An exposed leucine on a helix sits at the heart of this site, with a phenylalanine beside it and a charged lysine and aspartate pair nearby. The target is an Actinomycetes protein of the nucleotidyl transferase AbiEii/AbiGii toxin family, possibly a single domain of it, and the binder is a 114-residue nanobody. None of these binders has been made or assayed; all structures and outcomes are computed.

Target sequence: MQAAEKLHAYSRTYEGGRVSSRAKDLVDLALIAHLFTLDADQLRRAIEDEFAARATHKKPQHLPPSPEQWREPFGQLAAAVGLDRDLDVGRGAAAAMFDPILKHQIQAGTWSPETQQWTNITTS

Starting nanobody: QVQLVESGGGLVQAEGSLRLSCLVSGDVDNVLGMGWYRQAPGKQREFVARILGTGTIEYADSVRGRFTISKDNSKKTLYLQMGSLQPEDTAVYYCRLRWGKYYWGQGTQVTVSS

Computed backbone of the complex, before any changes:
Amino acid sequence: MQAAEKLHAYSRTYEGGRVSSRAKDLVDLALIAHLFTLDADQLRRAIEDEFAARATHKKPQHLPPSPEQWREPFGQLAAAVGLDRDLDVGRGAAAAMFDPILKHQIQAGTWSPETQQWTNITTS
Amino acid sequence: QVQLVESGGGLVQAEGSLRLSCLVSGDVDNVLGMGWYRQAPGKQREFVARILGTGTIEYADSVRGRFTISKDNSKKTLYLQMGSLQPEDTAVYYCRLRWGKYYWGQGTQVTVSS
Repeated sequence: MQAAEKLHAYSRTYEGGRVSSRAKDLVDLALIAHLFTLDADQLRRAIEDEFAARATHKKPQHLPPSPEQWREPFGQLAAAVGLDRDLDVGRGAAAAMFDPILKHQIQAGTWSPETQQWTNITTS
Repeated sequence: QVQLVESGGGLVQAEGSLRLSCLVSGDVDNVLGMGWYRQAPGKQREFVARILGTGTIEYADSVRGRFTISKDNSKKTLYLQMGSLQPEDTAVYYCRLRWGKYYWGQGTQVTVSS
């Protein structure tokens, strides 16, 4: 699942990489939040499977904050694909999707890219 | 005004191939993503493949390895190369684009006979 793979890539701290390539991971997460209908149980399982299969770092308990050095490259990439160029808006969209799963706040539900909300939820 | 027009559907024998095209008309830029969906008779519309505005590609598990999505920005066309077609791939295939809101094409029928 692309969402799980991109979360794993984004949450990797301290590894070398081009700043524009790392900011693209957040742009992709924000695009997923705007484009994908996701099932909460499927997303949770895919995240667990991804971090178990590629155990370079621990599964985070919330979407990590974005480095300030990403602000300019994020803004350029986001604008090019029709997203808000504000880094905090982009991270916020991704966090709205991932945090309820990572924090175990919901058991079941469907992510709506149109409303940017989890719907038909069953809380944990 | 944005319109999507699918073409390339038709009747094909099992294990055959088809290439679908989706022409995007209108002056669009900064597209969030584009994709293909399908709906078989009596079933809900389902995701097939998409390209994010960043170029990242995703496939449904049922088509991974058999279908290839691509785009040609100069021709404003999205493609779906479908290989190893099976009767269960029979559906109306729809192109979708996200540019602010979602835009849908009219669909093109793909029929795979045994």

Numbering is sequential along each chain and follows no antibody scheme. Each variant is compared with its parent, the best design up to that point, and mutations carry forward only where stated.

## Variant 1: positions 32 and 33

In CDR1, p.Leu32Phe/p.Gly33Gln replaces a leucine that lies against target Leu31, His34 and Gly82 and shares a backbone hydrogen bond with Val81, plus a glycine that grazes target Leu35. This variant is predicted to bind far more weakly than the parent. It has no reliable modelled placement. The added bulk may crowd the loop, though neither mutation can be blamed alone.

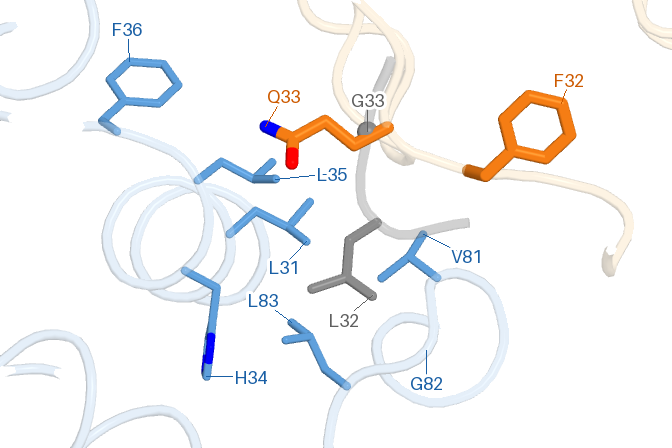
p.Leu32Phe/p.Gly33Gln overlaid on the parent's pose, with old side chains gray, new ones orange, and target residues, including Leu31, Leu35 and Val81, blue. The close-ups each come from a single predicted structure, whose polar contacts are dashed; the discussion ignores those that don't recur across predictions.

## Variant 2: position 56

The CDR2 threonine changed by p.Thr56Tyr hydrogen-bonds to target Lys24 and Asp28. Where this mutation is made, predicted affinity slips. The tyrosine instead bonds to target Gln2 and rests against Gln2 and Lys6. Its hydroxyl probably reaches too far to serve the charged pair.

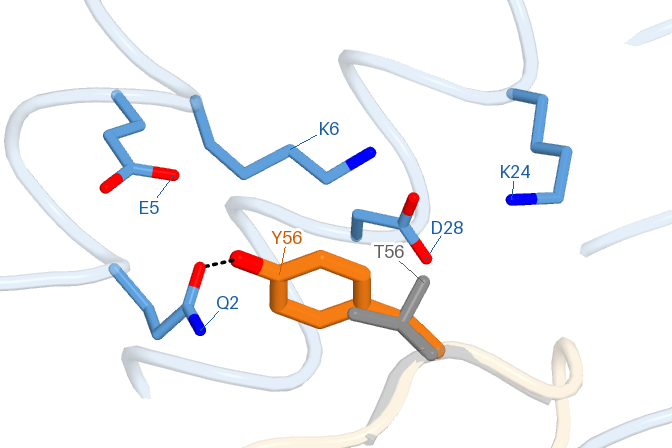
p.Thr56Tyr with target Gln2, Lys6, Lys24 and Asp28.

## Variant 3: positions 31 and 54

The pair p.Val31Ala/p.Thr54Tyr alters a CDR1 valine that brushes target Val81 and a CDR2 threonine that nestles among target Val27, Asp28 and Leu31, hydrogen-bonding to Asp28. With both, the binder is expected to hold the target far less firmly. No dependable complex emerges. A ring may not fit the threonine's niche, but the alanine could also contribute.

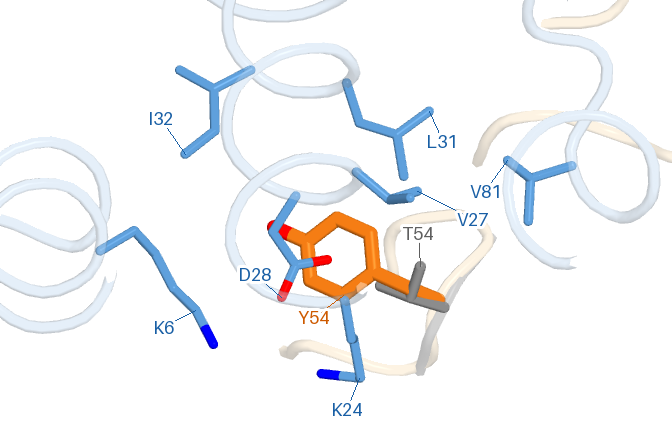
p.Thr54Tyr overlaid on the parent's pose, with target Val27, Asp28 and Leu31.

## Variant 4: position 102

In CDR3, p.Tyr102Phe removes the hydroxyl from a tyrosine that hydrogen-bonds to the target's His34 backbone and touches Glu114. The variant is predicted to bind more strongly than the parent, and it becomes the new parent.

The phenylalanine lies against target Leu35, Pro113 and Glu114. Binder Arg98 gains a hydrogen bond to the target's Pro113 backbone, while binder Leu32 loses its bond to target Val81. With no hydroxyl to satisfy, the ring seems free to settle onto nonpolar surface.

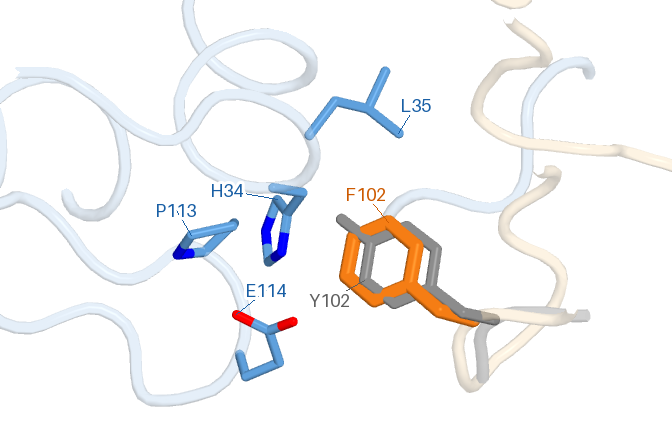
p.Tyr102Phe with target His34, Leu35, Pro113 and Glu114.

## Variant 5: positions 30 and 32

In CDR1, p.Asn30Thr/p.Leu32Thr replaces an asparagine resting on target Ala80 and Val81 and the leucine against target Leu31, His34 and Gly82. Where both are made, computed affinity falls steeply. The binder cannot be placed with confidence. Threonine branches close to the backbone, so two of them may distort the loop as well as shorten its hydrophobic reach.

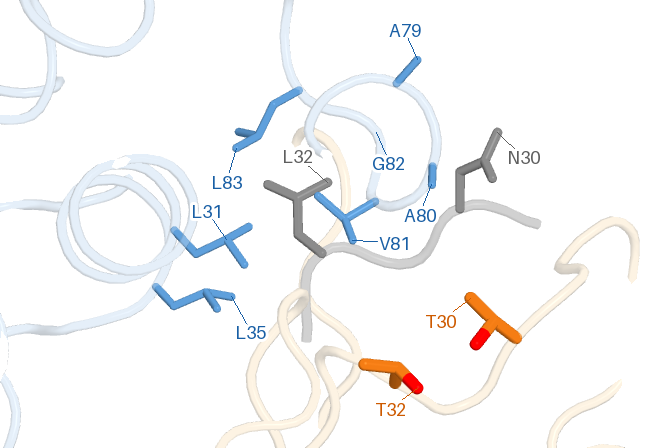
p.Asn30Thr/p.Leu32Thr overlaid on the parent's pose, with target Leu31, Ala80 and Val81.

## Variant 6: position 30

On its own, p.Asn30Met changes the asparagine beside target Ala80 and Val81. With it, the binder is predicted to grip far less firmly. No convincing binding arrangement is found, which suggests that this spot, or the shape of CDR1, depends on a short polar side chain.

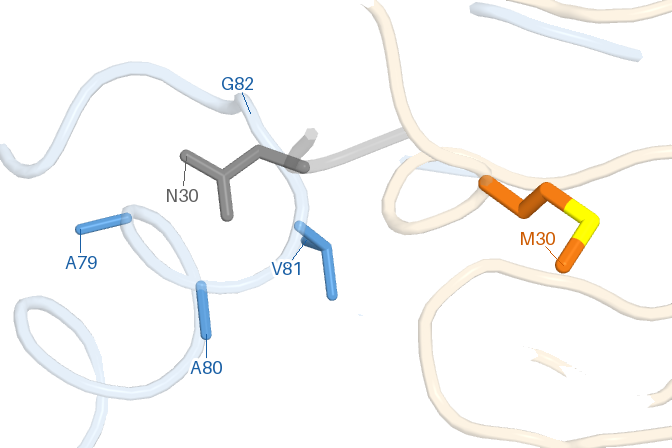
p.Asn30Met overlaid on the parent's pose, with target Ala80, Val81 and Gly82.

## Variant 7: position 32

The mutation p.Leu32Pro removes the leucine touching target Leu31, His34 and Gly82. This variant is expected to show weaker binding than the parent. Proline meets target Leu35 and Leu83 instead. In CDR2, Thr54 loses target Val27 and its bond to Asp28, and binder Thr56 loses its bond to target Lys24, so the rigid ring may shift how the whole binder sits.

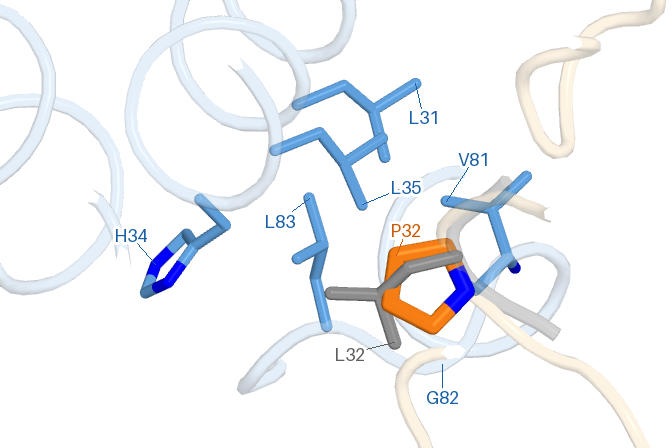
p.Leu32Pro with target Leu31, His34, Leu35 and Leu83.

## Variant 8: position 102

In CDR3, p.Phe102Arg puts a charge in place of the ring against target Leu35, Pro113 and Glu114. Here, modelled affinity drops sharply. The arginine forms a salt bridge with target Glu114 and bonds to the His34 backbone, but leaves Leu35 and Pro113. Binder Arg96 and Arg98 also lose their respective bonds to those two residues' backbones. An exposed ion pair apparently cannot repay these losses.

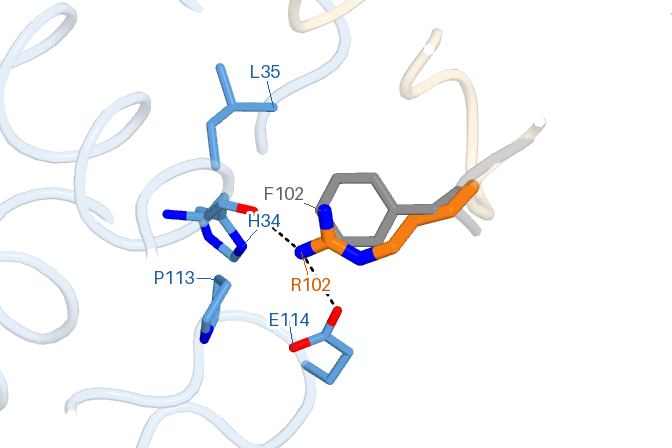
p.Phe102Arg with target His34, Leu35, Pro113 and Glu114.

## Variant 9: position 52

In CDR2, p.Leu52Val shortens a side chain that contacts target Asp28, Leu31 and Phe36. With it, the binder is expected to hold on less firmly. Valine touches target Leu31 and Leu35, binder Thr54 loses target Val27, and binder Thr56 loses its hydrogen bonds. Valine is probably too short to span this patch.

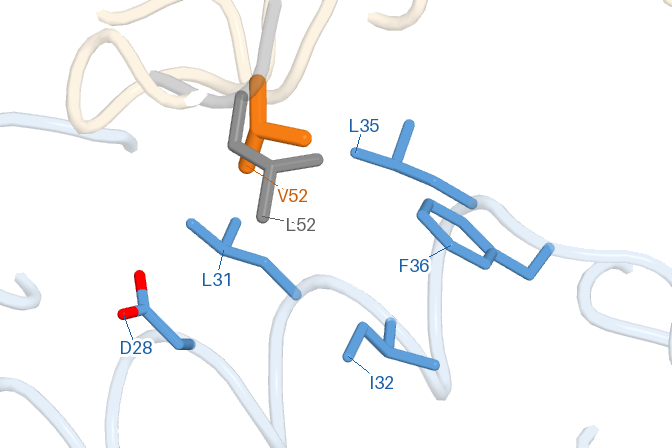
p.Leu52Val with target Asp28, Leu31, Leu35 and Phe36.

## Variant 10: positions 54 and 98

The pair p.Thr54Asp/p.Arg98Tyr changes the threonine bonded to target Asp28 and a CDR3 arginine that lies on target Leu35 and bonds to the His34 and Pro113 backbones. Predicted binding is much weaker than the parent's. No trustworthy placement results. Repulsion between aspartates and the loss of arginine's hydrogen-bond donors are both plausible causes.

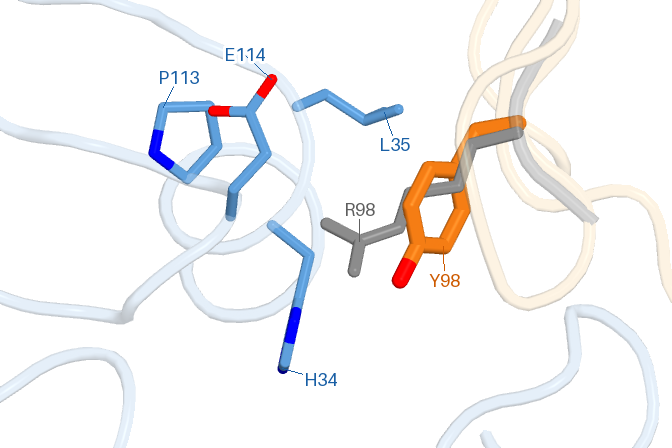
p.Arg98Tyr overlaid on the parent's pose, with target His34, Leu35 and Pro113.

## Variant 11: position 30

With p.Asn30Leu, a nonpolar residue of similar size replaces the asparagine on target Ala80 and Val81. Predicted affinity plunges, and the binder's position is uncertain. Since methionine fares similarly, the missing amide is a likelier cause than side-chain length alone.

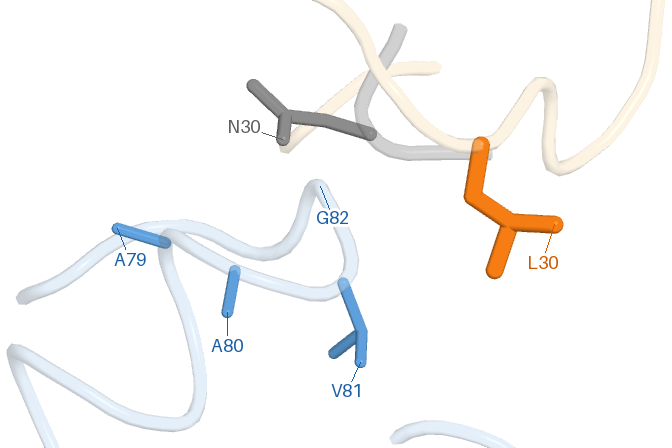
p.Asn30Leu with target Ala80, Val81 and Gly82.

## Variant 12: position 52

The mutation p.Leu52Ile moves the branch point of the side chain against target Asp28, Leu31 and Phe36. The binder is predicted to hold about as firmly, and the parent stays. Isoleucine keeps those contacts and adds target Leu35. Binder Thr54 and Thr56 suffer the same losses as with valine, so broader packing may be what compensates.

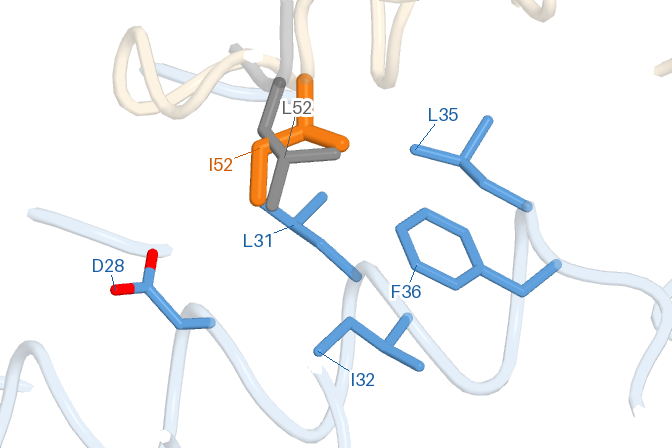
p.Leu52Ile with target Asp28, Leu31, Leu35 and Phe36.

## Variant 13: positions 56 and 102

Together, p.Thr56Ser/p.Phe102Leu trim the threonine bonded to target Lys24 and Asp28 and replace the ring on target Leu35, Pro113 and Glu114. This variant is expected to bind far more weakly. Serine retains the bonds and adds one to target Lys6, whereas leucine only skims target Glu114, and binder Arg98 loses its bond to target Pro113. The contacts point toward the missing ring, although it is not changed alone here.

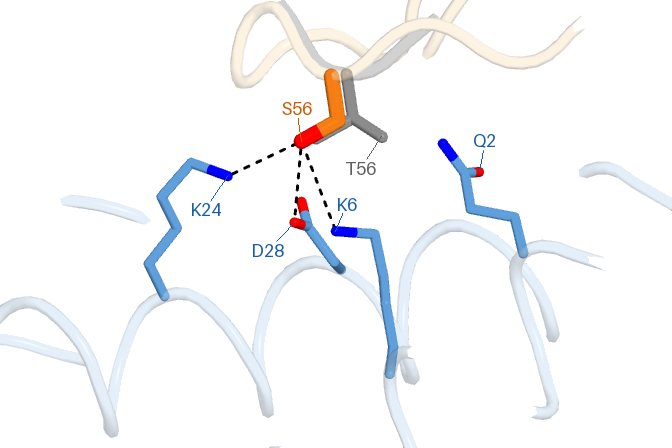
p.Thr56Ser with target Lys6, Lys24 and Asp28.

## Variant 14: positions 52 and 56

In CDR2, p.Leu52Phe/p.Thr56Tyr enlarges the leucine on target Asp28, Leu31 and Phe36 and the threonine bonded to target Lys24 and Asp28. Where both are made, computed affinity declines. Phenylalanine adds target Ile32 and Leu35 to the leucine's contacts, while tyrosine again turns to target Gln2 and Lys6. The result resembles that of p.Thr56Tyr alone, so the extra packing seems not to rescue it.

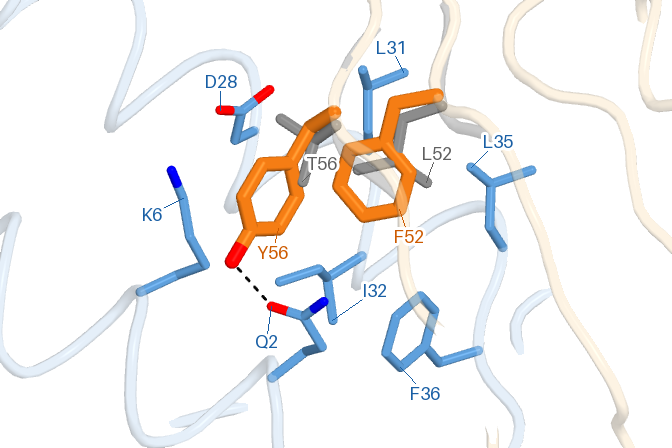
p.Leu52Phe/p.Thr56Tyr with target Gln2, Lys6, Ile32 and Phe36.

## Variant 15: positions 50 and 54

The CDR2 pair p.Arg50Asp/p.Thr54Ser reverses the charge of a residue leaning on target Phe36 and takes a methyl from the threonine among target Val27, Asp28 and Leu31. The binder's predicted hold is far looser. No well-defined complex is modelled, so there are no contacts to distinguish the effect of charge from that of lost packing.

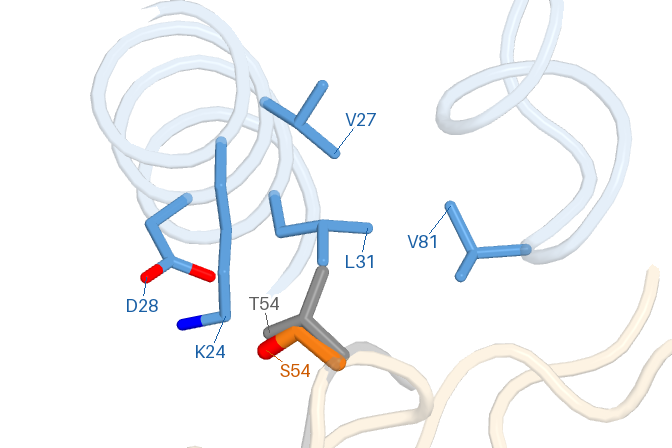
p.Thr54Ser overlaid on the parent's pose, with target Val27, Asp28 and Leu31.

## Variant 16: positions 56 and 96

The mutations p.Thr56Arg/p.Arg96Gln replace the threonine bonded to target Lys24 and Asp28 and a CDR3 arginine bonded to the target's Leu35 backbone. This variant is predicted to show much weaker binding. It finds no reliable seat on the target. A long cation may fit poorly beside the target's lysines, though the glutamine could matter too.

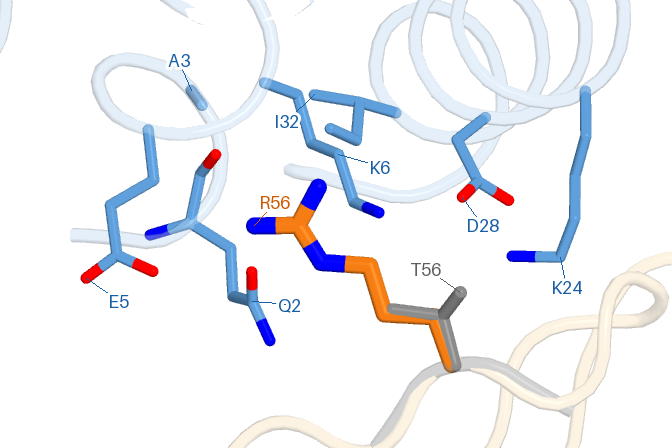
p.Thr56Arg overlaid on the parent's pose, with target Lys6, Lys24 and Asp28.

## Variant 17: positions 57 and 58

In CDR2, p.Ile57Thr/p.Glu58Tyr changes an isoleucine whose backbone bonds to target Gln2 and a glutamate lying against target Gln2 and Phe36. Where both are made, predicted affinity climbs, and this variant becomes the parent.

The threonine makes no stable contact, and the tyrosine keeps the glutamate's partners. Binder Arg50 gains contact with target Leu35, while binder Arg96 loses its bond there and binder Thr54 leaves target Val27 and Leu31. The contacts do not readily explain the gain. An uncharged ring may suit target Phe36 better than a carboxylate, but neither mutation is isolated.

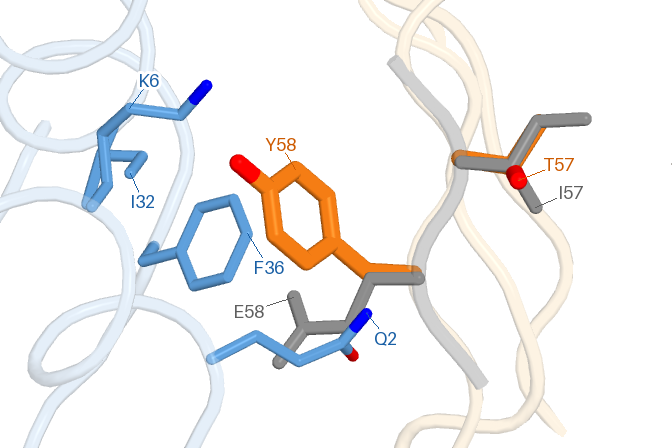
p.Ile57Thr/p.Glu58Tyr with target Gln2 and Phe36.

## Variant 18: positions 56 and 58

The pair p.Thr56Ser/p.Tyr58Ile alters the threonine bonded to target Lys24 and Asp28 and the tyrosine on target Gln2 and Phe36. With both, the binder is expected to hold the target more firmly, and both carry forward.

Serine preserves the hydrogen bonds, and isoleucine adds target Lys6 and Ile32 to the tyrosine's contacts. Binder Leu32, Phe47 and Thr54 gain target Leu35, Phe36 and Val27 respectively, while binder Asn30 leaves target Ala80 and Val81. The two smaller side chains may jointly let CDR2 sit closer.

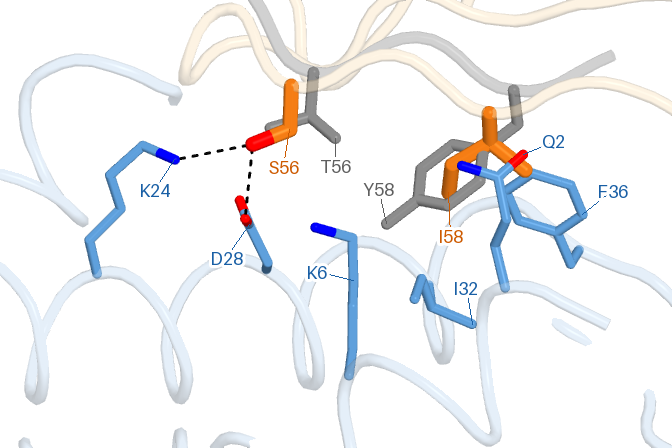
p.Thr56Ser/p.Tyr58Ile with target Lys6, Lys24, Asp28, Ile32 and Phe36.

## Variant 19: positions 53 and 98

The mutations p.Gly53Leu/p.Arg98Lys replace a CDR2 glycine in slight contact with target Leu31 and Val81, and the arginine that lies on target Leu35 and bridges the His34 and Pro113 backbones. This variant is predicted to bind far more weakly than the parent. Leucine touches target Val81, and lysine keeps target His34 and Leu35 but drops Pro113. The broken bridge, crowding at the former glycine, or both may be responsible.

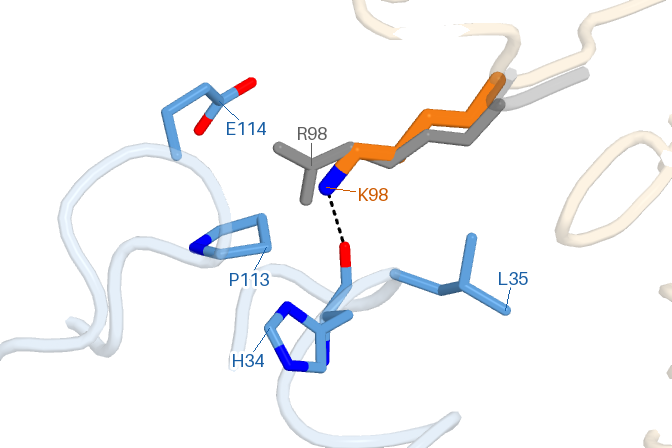
p.Arg98Lys with target His34, Leu35 and Pro113.

## The resulting design

The best design is variant 18, which differs from the start by p.Thr56Ser/p.Ile57Thr/p.Glu58Ile/p.Tyr102Phe. It is predicted to bind far better than the starting nanobody, and its interface is modelled with confidence.

Final sequence: QVQLVESGGGLVQAEGSLRLSCLVSGDVDNVLGMGWYRQAPGKQREFVARILGTGSTIYADSVRGRFTISKDNSKKTLYLQMGSLQPEDTAVYYCRLRWGKFYWGQGTQVTVSS

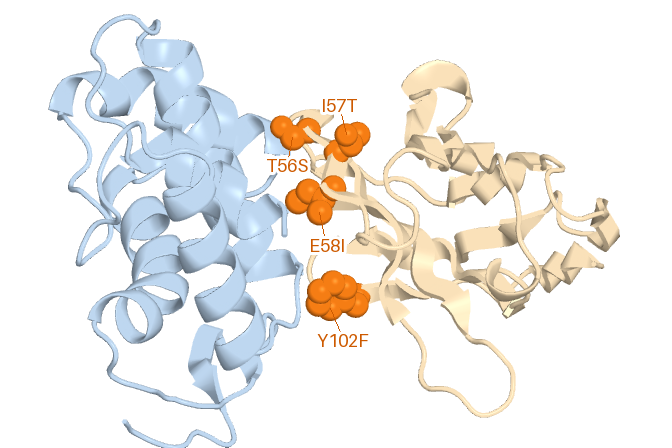
The whole final complex, with the target pale blue, the binder pale orange and side chains that differ from the start as orange spheres.

## What this target wants

The predictions favor nonpolar cover over target Leu31, Ile32, Leu35 and Phe36. On the binder, that means leucine at 32, leucine or isoleucine at 52, and an uncharged residue such as isoleucine at 58, supported by Phe47 and Arg50. Facing target Lys24 and Asp28, they favor small hydroxyl side chains: binder Thr54, and serine or threonine at 56.

In CDR3, the preferred pair is Phe102, lying across target Leu35, Pro113 and Glu114, and binder Arg98, bridging the target's His34 and Pro113 backbones. At the rim of the final model, the backbones of binder Thr57 and Tyr59 bond to target Gln2, and framework Arg64 forms a salt bridge with target Glu5.

On the binder, the predictions argue against methionine or leucine in place of Asn30, proline at 32, valine at 52, tyrosine at 56 and arginine at 102. Bulk at 33, 53 or 54 and acids at 50 or 54 also look unfavorable, though that evidence comes only from paired mutations.